# Tuning a minibinder against an ArsR family regulator

Our target is an ArsR family transcriptional regulator from the Bacteroidota/Chlorobiota group, and our binder is a helical minibinder of 81 residues.

Target sequence: MAAPKNEAFLRPEVQLSAYCKALAHPARIAILKLLAEHGTCTCGAIVEELPLAQATVSQHLRALRAAGLIRVRAEGPRSCYTLDPEGLQAFQRAARFLFVQIEPSPRIPGENRL

Starting binder sequence: SEEIERRAAALPDVVIEFVEDALREGKREAADIAREFAYRMMSADADEVDRIFREFLRELRARVGERPVRAVLRLTDRYLS

Backbone model:
């Protein structure tokens, strides 16, 4: 990736918020769990497993891909989706960073009693 | 390169784990230094992460000492092995 600079200028708070927004739909969580279980799925396979219309599944897949949580690969006329381990690791990192900033964060001046 | 990208992904995790350890052990100044540098690393281009990490080690050594630097290096070996 020759120019990750736009991504590098995002503050950690903005980055974490984007991941959280991508997961703010139960269907998207269900899709990630299906991909974890099956390794790879087409949109059609996901539609068969979830109580969702194909257009809705496609919309969720685009949102997850845009956030970097899944990858897409063309296999002839079909698109196959997998989890993106780098995106998931980045999300975990962003969340861990938040928690070390707030717990047991003495960001409040009197918290340390010193 | 692939090595630069591997390090750029791993080194922030190293520093965050060091913060977690330092907080658990009550080592507040080390945790505060590491927290600041983790923020910088998470905001940086991949090709700057290593430079920021080296600056972190220098600052940690200067203000706290060699022991926490060795702890960070042990974590680094674990993450990149």
């Amino acid at each position: 990736m020759a120019a990750p600079k736009n991504e590098a200028f995002l503050r950690p708070e903005v980055q974490l918020s984007a991941y959280c927004k991508a997961l703010a739909h139960p269907a998207r969580i269900a899709i990630l769990k299906l991909l974890a279980e099956h390794g790879t799925c087409t949109c059609g396979a996901i539609v068969e497993e979830l109580p969702l219309a194909q257009a809705t599944v496609s919309q969720h897949l685009r949102a997850l891909r845009a956030a970097g949580l899944i990858r897409v690969r063309a296999e002839g006329p079909r698109s196959c989706y997998t989890l993106d381990p780098e995106g998931l690791q980045a999300f975990q990192r962003a969340a861990r960073f938040l928690f070390v900033q707030i717990e047991p964060s003495p960001r409040i001046p009197g918290e340390n009693r010193l | 390169s692939e090595e630069i990208e591997r390090r750029a992904a791993a080194l922030p995790d190293v520093v965050i784990e060091f913060v977690e350890d330092a907080l658990r052990e009550g080592k507040r100044e080390a945790a505060d230094i590491a927290r600041e540098f983790a923020y910088r690393m998470m905001s940086a281009d991949a090709d700057e992460v290593d430079r920021i990490f080296r600056e972190f080690l220098r600052e940690l050594r200067a203000r706290v000492g060699e022991r926490p630097v060795r702890a960070v290096l042990r974590l680094t070996d674990r993450y990149l092995s």

The site joins two stretches of the target: an N-terminal region around Arg11, Pro12 and Glu13, and a helix presenting Arg93, Arg96, Phe97 and Val100. It offers positive charge beside hydrophobic surface, and the binder meets it with helices 1 and 2.

All structures and outcomes here are computed predictions about the interface, not measurements. Each mutant is built on the running best and compared with it, and its swaps carry forward only if it does better.

## Ala44 to Ser

Binder Ala44 sits in a loop, grazing target Ala8. With serine here, does the binder hold the target more or less avidly?

Apparently neither; predicted binding looks unchanged. Serine grazes the same residue, and its hydroxyl seems to add nothing useful.

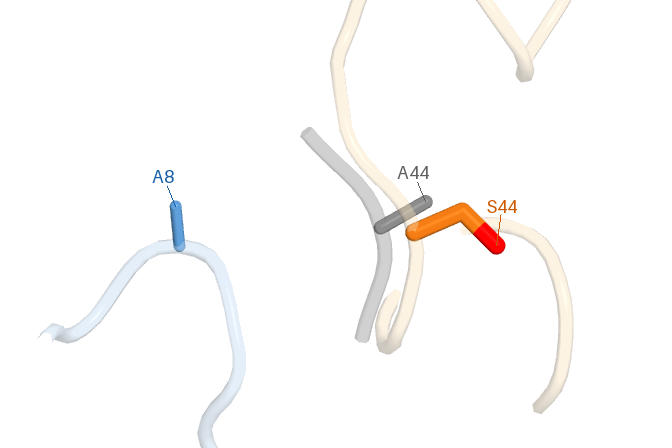
Binder Ala44 to Ser beside target Ala8, with the old side chain gray, the new one orange and the target blue. Throughout, dashed lines are the polar contacts of just the one model drawn; the text follows the consensus of the predictions, so the two can differ.

## Ile16 to Val and Tyr39 to Ala

Binder Ile16, on helix 1, rests against target Arg93, Arg96 and Phe97. Binder Tyr39, on helix 2, hydrogen-bonds to target Arg11 and Glu13 and touches target Pro12 and Phe97. Is shrinking both enhancing, neutral or detrimental?

Severely detrimental, in the prediction, which can no longer place the binder reliably. Lost packing and hydrogen bonds are plausible causes, though we cannot divide the blame between the swaps.

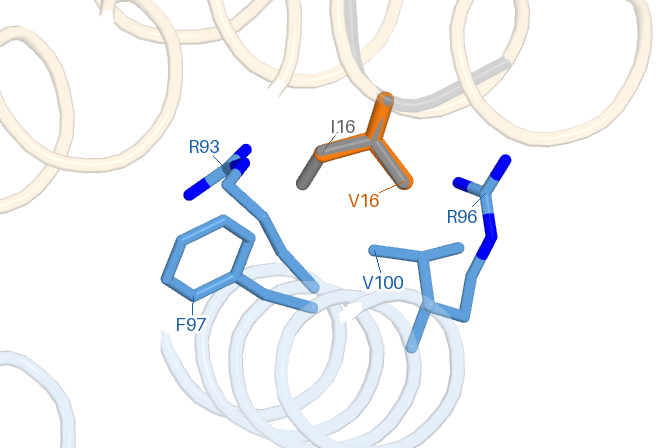
Binder Ile16 to Val, overlaid on the earlier pose, with target Arg93, Arg96, Phe97 and Val100.

## Ile16 to Trp

Now binder Ile16 alone becomes tryptophan, amid target Arg93, Arg96 and Phe97. Stronger binder, weaker binder or no change?

A far weaker binder is predicted, with no dependable placement. The bulky indole probably cannot fit the space isoleucine occupies.

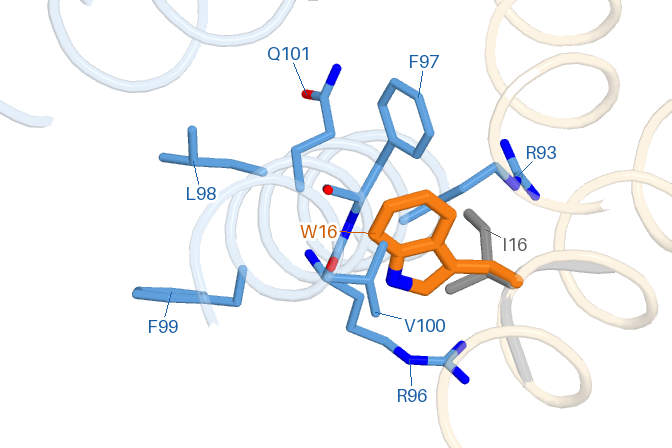
Binder Ile16 to Trp, overlaid on the earlier pose, with target residues including Arg93, Arg96 and Phe97.

## Ala9 to Glu

Binder Ala9, on helix 1, makes a backbone hydrogen bond to target Arg93. Does glutamate improve, impair or maintain binding?

It likely maintains it, by the prediction. The backbone bond survives, presumably because it needs no particular side chain, and no new salt bridge appears. Binder Asp13 loses its hydrogen bond to target Gln89 at no evident cost.

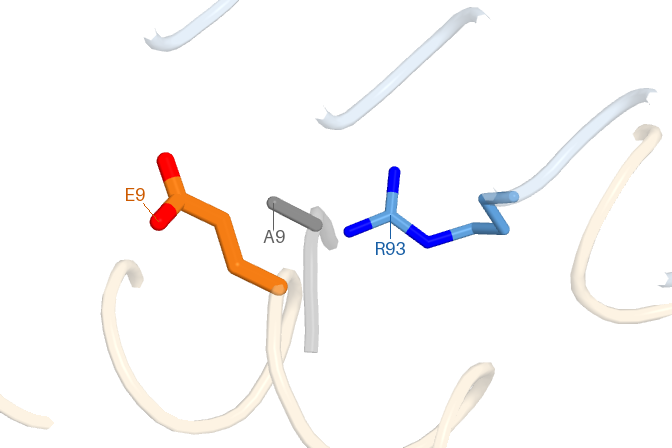
Binder Ala9 to Glu beside target Arg93.

## Glu5 to Asp and Met42 to Lys

Binder Glu5, on helix 1, has no lasting partner, while binder Met42, on helix 2, nestles among target Pro12, Arg93, Ala94 and Phe97. With aspartate and lysine in their places, is binding more or less avid?

Much less avid, the model suggests, and the docking becomes uncertain. A positive charge in a greasy pocket beside an arginine is the natural suspect, but this mutant does not isolate it.

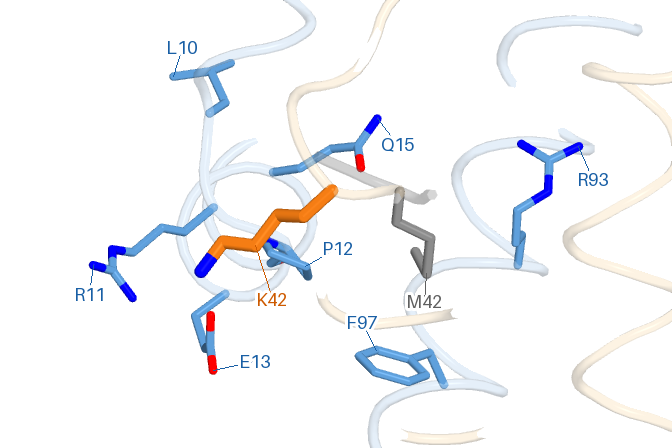
Binder Met42 to Lys, overlaid on the earlier pose, with target residues including Pro12, Arg93 and Phe97.

## Arg35 to Asp and Asp45 to Arg

Binder Arg35, on helix 2, hydrogen-bonds to the backbone of target Val100 and leans on target Gln101. The binder's loop residue Asp45 forms a salt bridge with target Lys5. How would you classify reversing both charges: enhancing, neutral or detrimental?

Strongly detrimental to predicted affinity, leaving no trustworthy arrangement. Aspartate cannot donate arginine's hydrogen bond, and the new arginine may repel the target's lysine. Either or both could matter.

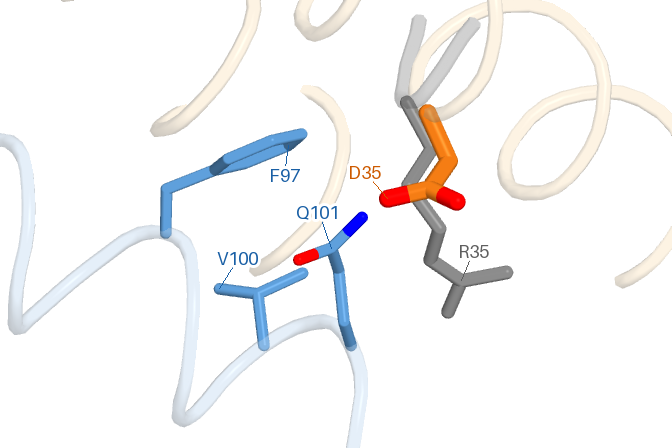
Binder Arg35 to Asp with target Phe97, Val100 and Gln101.

## Val19 to Arg and Arg28 to Gln

Binder Val19, on helix 1, lies against target Val100, and binder Arg28, on helix 2, just brushes target Pro106 and Asn112. With arginine and glutamine there, which bin do we choose: stronger, weaker or unchanged?

Far weaker, as modelled, and the binder's position is in doubt. A long, charged side chain may suit the hydrophobic contact poorly, though the accompanying swap could contribute.

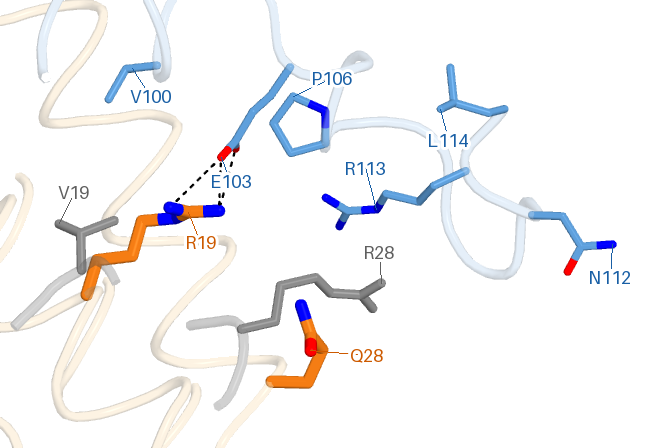
Binder Val19 to Arg and Arg28 to Gln with target residues including Val100, Glu103, Pro106 and Asn112.

## Glu20 to Trp

Binder Glu20, on helix 1, forms a salt bridge with target Arg96 and touches target Val100. Would you expect tryptophan to improve, impair or maintain binding?

It likely impairs it, according to the prediction, which settles on no reliable pose. Tryptophan cannot supply the negative charge that the target's arginine seems to favor.

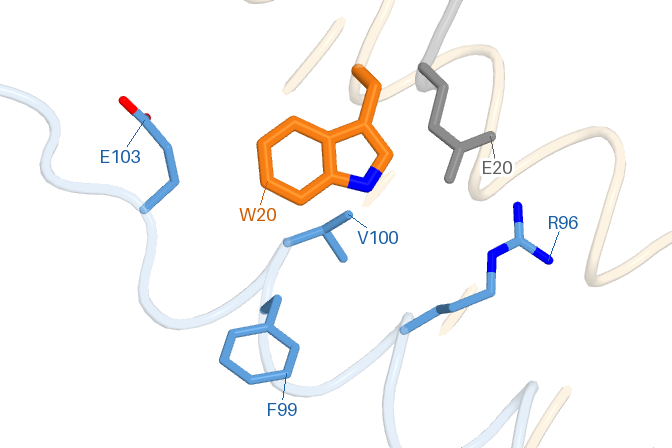
Binder Glu20 to Trp with target Arg96, Phe99, Val100 and Glu103.

## Ala44 to Tyr

Return to binder Ala44, skimming target Ala8 from its loop. Does tyrosine make binding more or less avid?

Neither, it seems; computed binding stays about level. The ring reaches target Pro4, and binder Asp45 gains a salt bridge to target Arg11. These peripheral contacts may be too exposed to count for much.

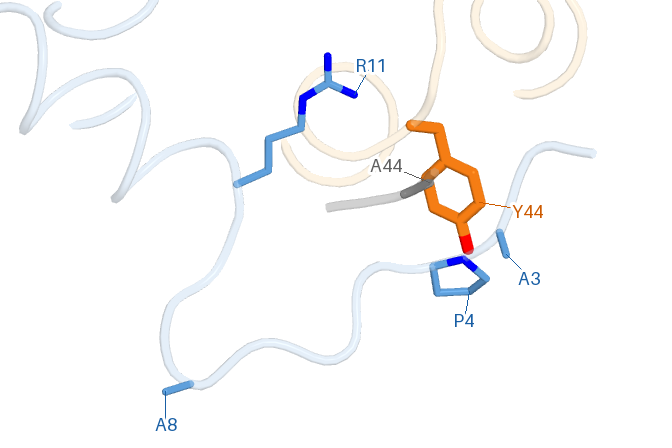
Binder Ala44 to Tyr with target Ala3, Pro4, Ala8 and Arg11.

## Val19 to Ile

Binder Val19 meets target Val100, and isoleucine makes it one carbon larger. Enhancing, neutral or detrimental?

Enhancing, in the prediction, so this mutant replaces the start as the running best. Ile19 keeps the same partner, probably with a snugger fit. Elsewhere, binder Tyr39 gains packing against target Glu13, while binder Asp13 and Arg35 lose theirs against target Arg93 and Gln101, respectively.

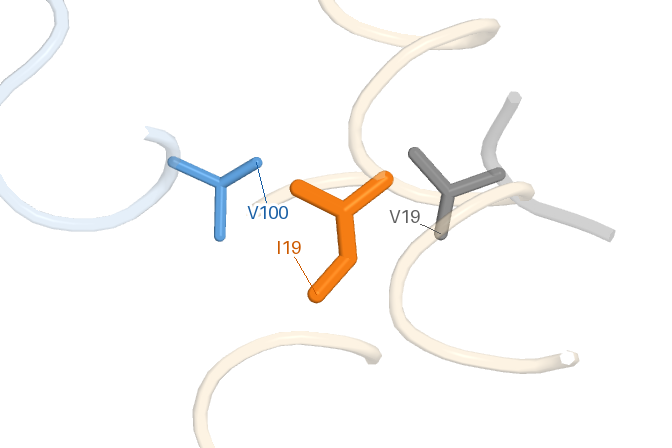
Binder Val19 to Ile beside target Val100.

## Ala38 to Val

Binder Ala38, on helix 2, sits against target Phe97. Does valine give a stronger binder, a weaker one or no change?

No real change is predicted, so alanine stays. Valine touches the same ring, but other contacts slip, including binder Ile16 against target Arg93. The extra bulk seems merely tolerated.

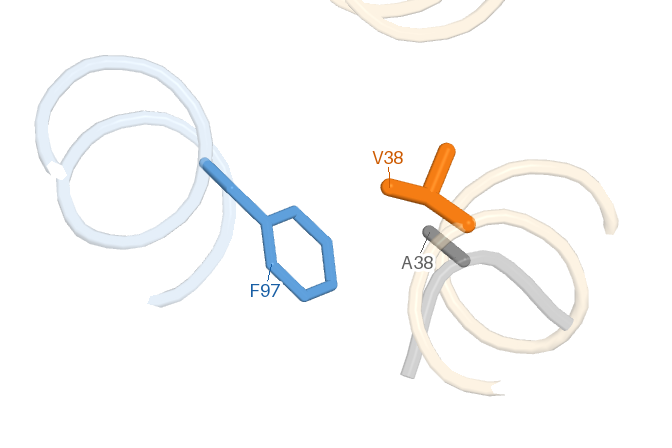
Binder Ala38 to Val beside target Phe97.

## Ile52 to Tyr

Binder Ile52, on helix 3, has no consistent contact with the target. Will tyrosine improve, impair or maintain binding?

It likely maintains predicted binding, and we keep isoleucine. Tyrosine also stays off the target, which may be why. Binder Met42 gains a backbone hydrogen bond to target Gln15, while binder Pro12 loses touch with target Arg93.

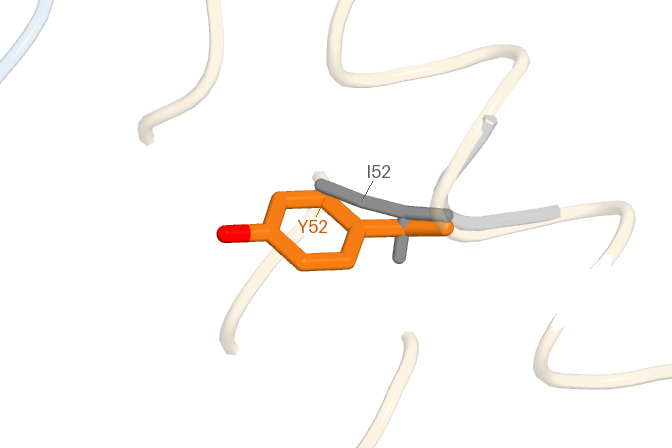
Binder Ile52 to Tyr, with the old binder overlaid on the new pose and no target residue near enough to draw.

## Glu20 to Phe

Binder Glu20 still pairs with target Arg96 and touches target Val100. With phenylalanine, is binding more or less avid?

Less avid, the model suggests. The ring lies against both residues, but the salt bridge is gone, as are contacts such as binder Leu23 with target Val100. Both aromatics tried here fare worse, suggesting that packing cannot replace the charge.

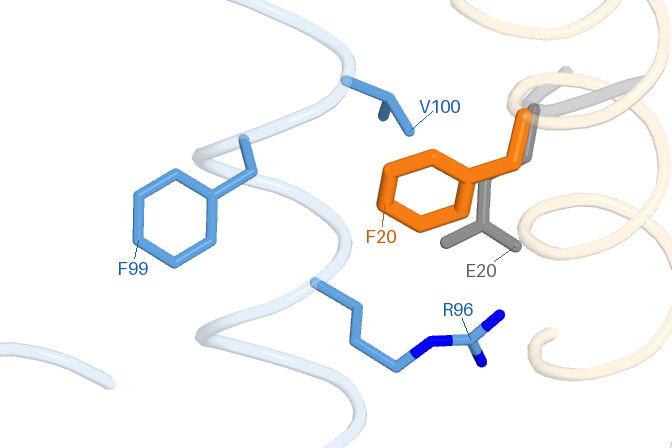
Binder Glu20 to Phe with target Arg96, Phe99 and Val100.

## Leu23 to Gln and Ala44 to Ser

Binder Leu23, on helix 1, rests on target Val100 and Glu103, while binder Ala44 now has no steady partner. Are glutamine and serine together enhancing, neutral or detrimental?

Enhancing, as computed, and both join the running best. Gln23 stays against target Val100 and hydrogen-bonds to its backbone, as binder Arg35 ceases to. Ser44 grazes target Phe9, and binder Met42 gains a backbone hydrogen bond to target Gln15. Serine alone was neutral earlier, which hints at glutamine's amide, but glutamine is not tested separately.

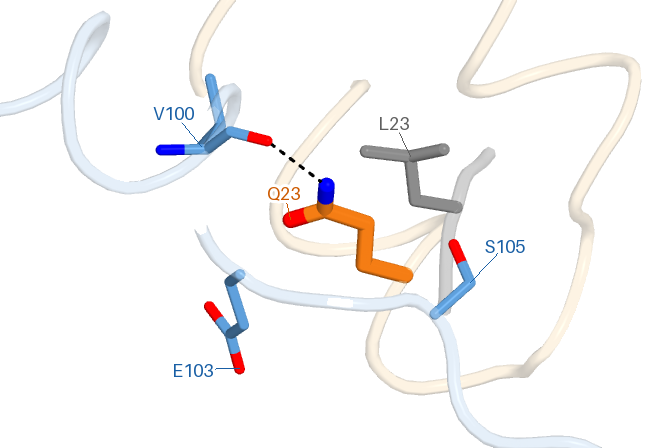
Binder Leu23 to Gln with target Val100, Glu103 and Ser105.

## Glu2 to Arg

Binder Glu2, early in helix 1, makes no sustained target contact. Where does arginine belong: stronger, weaker or no change?

No change in predicted binding, so glutamate remains. Arginine finds no partner either, which probably explains the indifference.

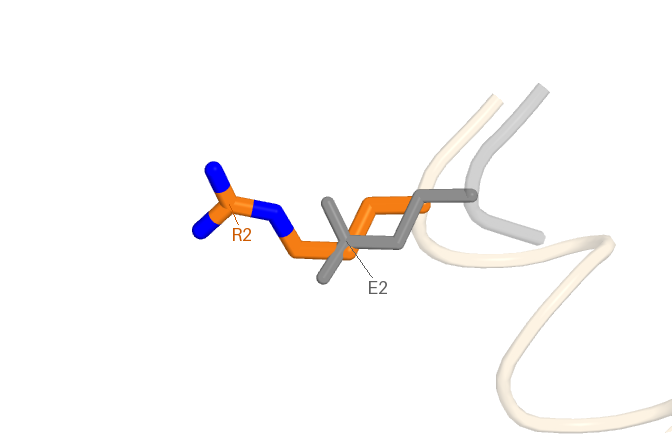
Binder Glu2 to Arg, with no target residue near enough to draw.

## Glu25 to Asn and Arg28 to Val

Binder Glu25, on helix 1, has no regular partner, and binder Arg28 only skims target Ser105. Do asparagine and valine improve, impair or maintain binding?

They likely maintain it, by the prediction, and neither is kept. Asn25 remains unengaged and Val28 skims the same serine, so both positions appear marginal to the interface.

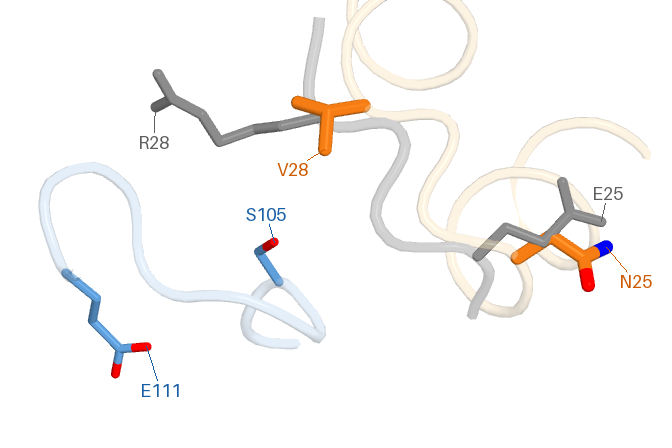
Binder Glu25 to Asn and Arg28 to Val with target Ser105 and Glu111.

## Met42 to Glu

Binder Met42 now lies among target Pro12, Arg93 and Phe97, with a backbone hydrogen bond to target Gln15. Does glutamate make binding more or less avid?

Far less avid, in the prediction, with no convincing placement. Even beside an arginine, burying a carboxylate probably costs too much. Together with the lysine-bearing mutant, this suggests a pocket that dislikes either charge.

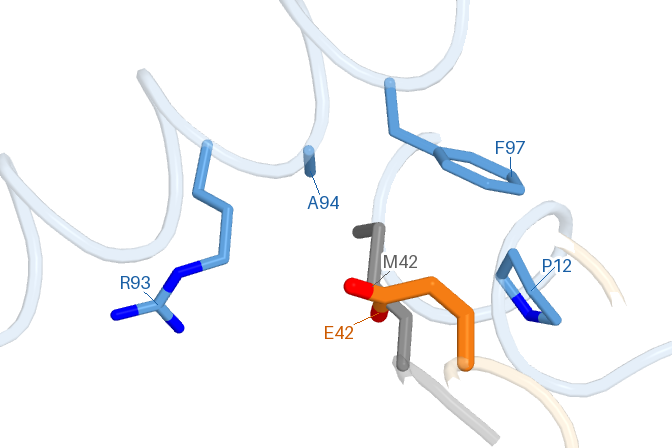
Binder Met42 to Glu with target Pro12, Arg93, Ala94 and Phe97.

## Pro12 to Arg

The binder's own Pro12, on helix 1, leans on target Arg93. Is arginine here enhancing, neutral or detrimental?

Enhancing for predicted affinity, making this mutant the running best. Arg12 lies against target Arg93 despite their like charges, and binder Glu2 comes near target Glu86, another like pair. Binder Ala9 loses its hydrogen bond to target Arg93, while target Val100 loses its packing with binder Glu20 and its hydrogen bond with binder Gln23. These contacts do not explain the gain.

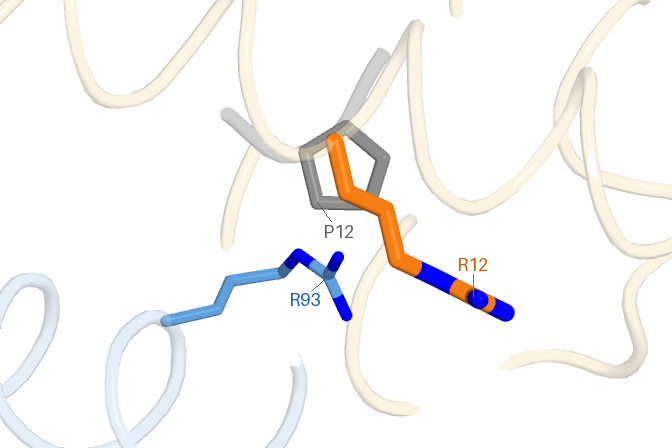
Binder Pro12 to Arg beside target Arg93.

## What this target wants

The overall best carries Pro12 to Arg, Val19 to Ile, Leu23 to Gln and Ala44 to Ser, and is predicted to bind far better than the start.

Final binder sequence: SEEIERRAAALRDVVIEFIEDAQREGKREAADIAREFAYRMMSSDADEVDRIFREFLRELRARVGERPVRAVLRLTDRYLS

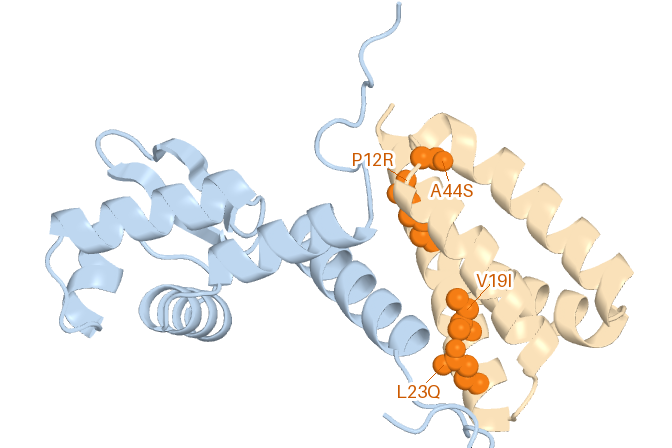
The whole final complex, with the target pale blue, the binder pale orange and side chains that differ from the start as orange spheres.

The predictions favor a closely fitted hydrophobic center. Binder Ile16, Ala38, Tyr39 and Met42 cover the surface around target Pro12, Arg93 and Phe97, with the tyrosine also hydrogen-bonding to target Glu13. Against target Val100, binder position 19 does better with isoleucine than valine.

Around that center, the favored design is polar. Binder Asp13 forms salt bridges with target Arg93 and Arg96, and binder Glu20 with the latter. Binder Gln23 ends up touching target Val100 and hydrogen-bonding to target Glu103. Arginine beats proline at binder position 12, for unclear reasons.

The predictions argue against tryptophan at binder position 16, aromatics at 20 and glutamate at 42. Paired swaps also caution, less specifically, against positive charge at 19 or 42, shrinking 16 and 39 together, and reversing the charges at 35 and 45. The swaps tried at binder positions 2, 9, 25, 38 and 52, and at 44 alone, offer little. Above all, the predictions favor snug, uncharged side chains in the center and acidic partners for the target's arginines.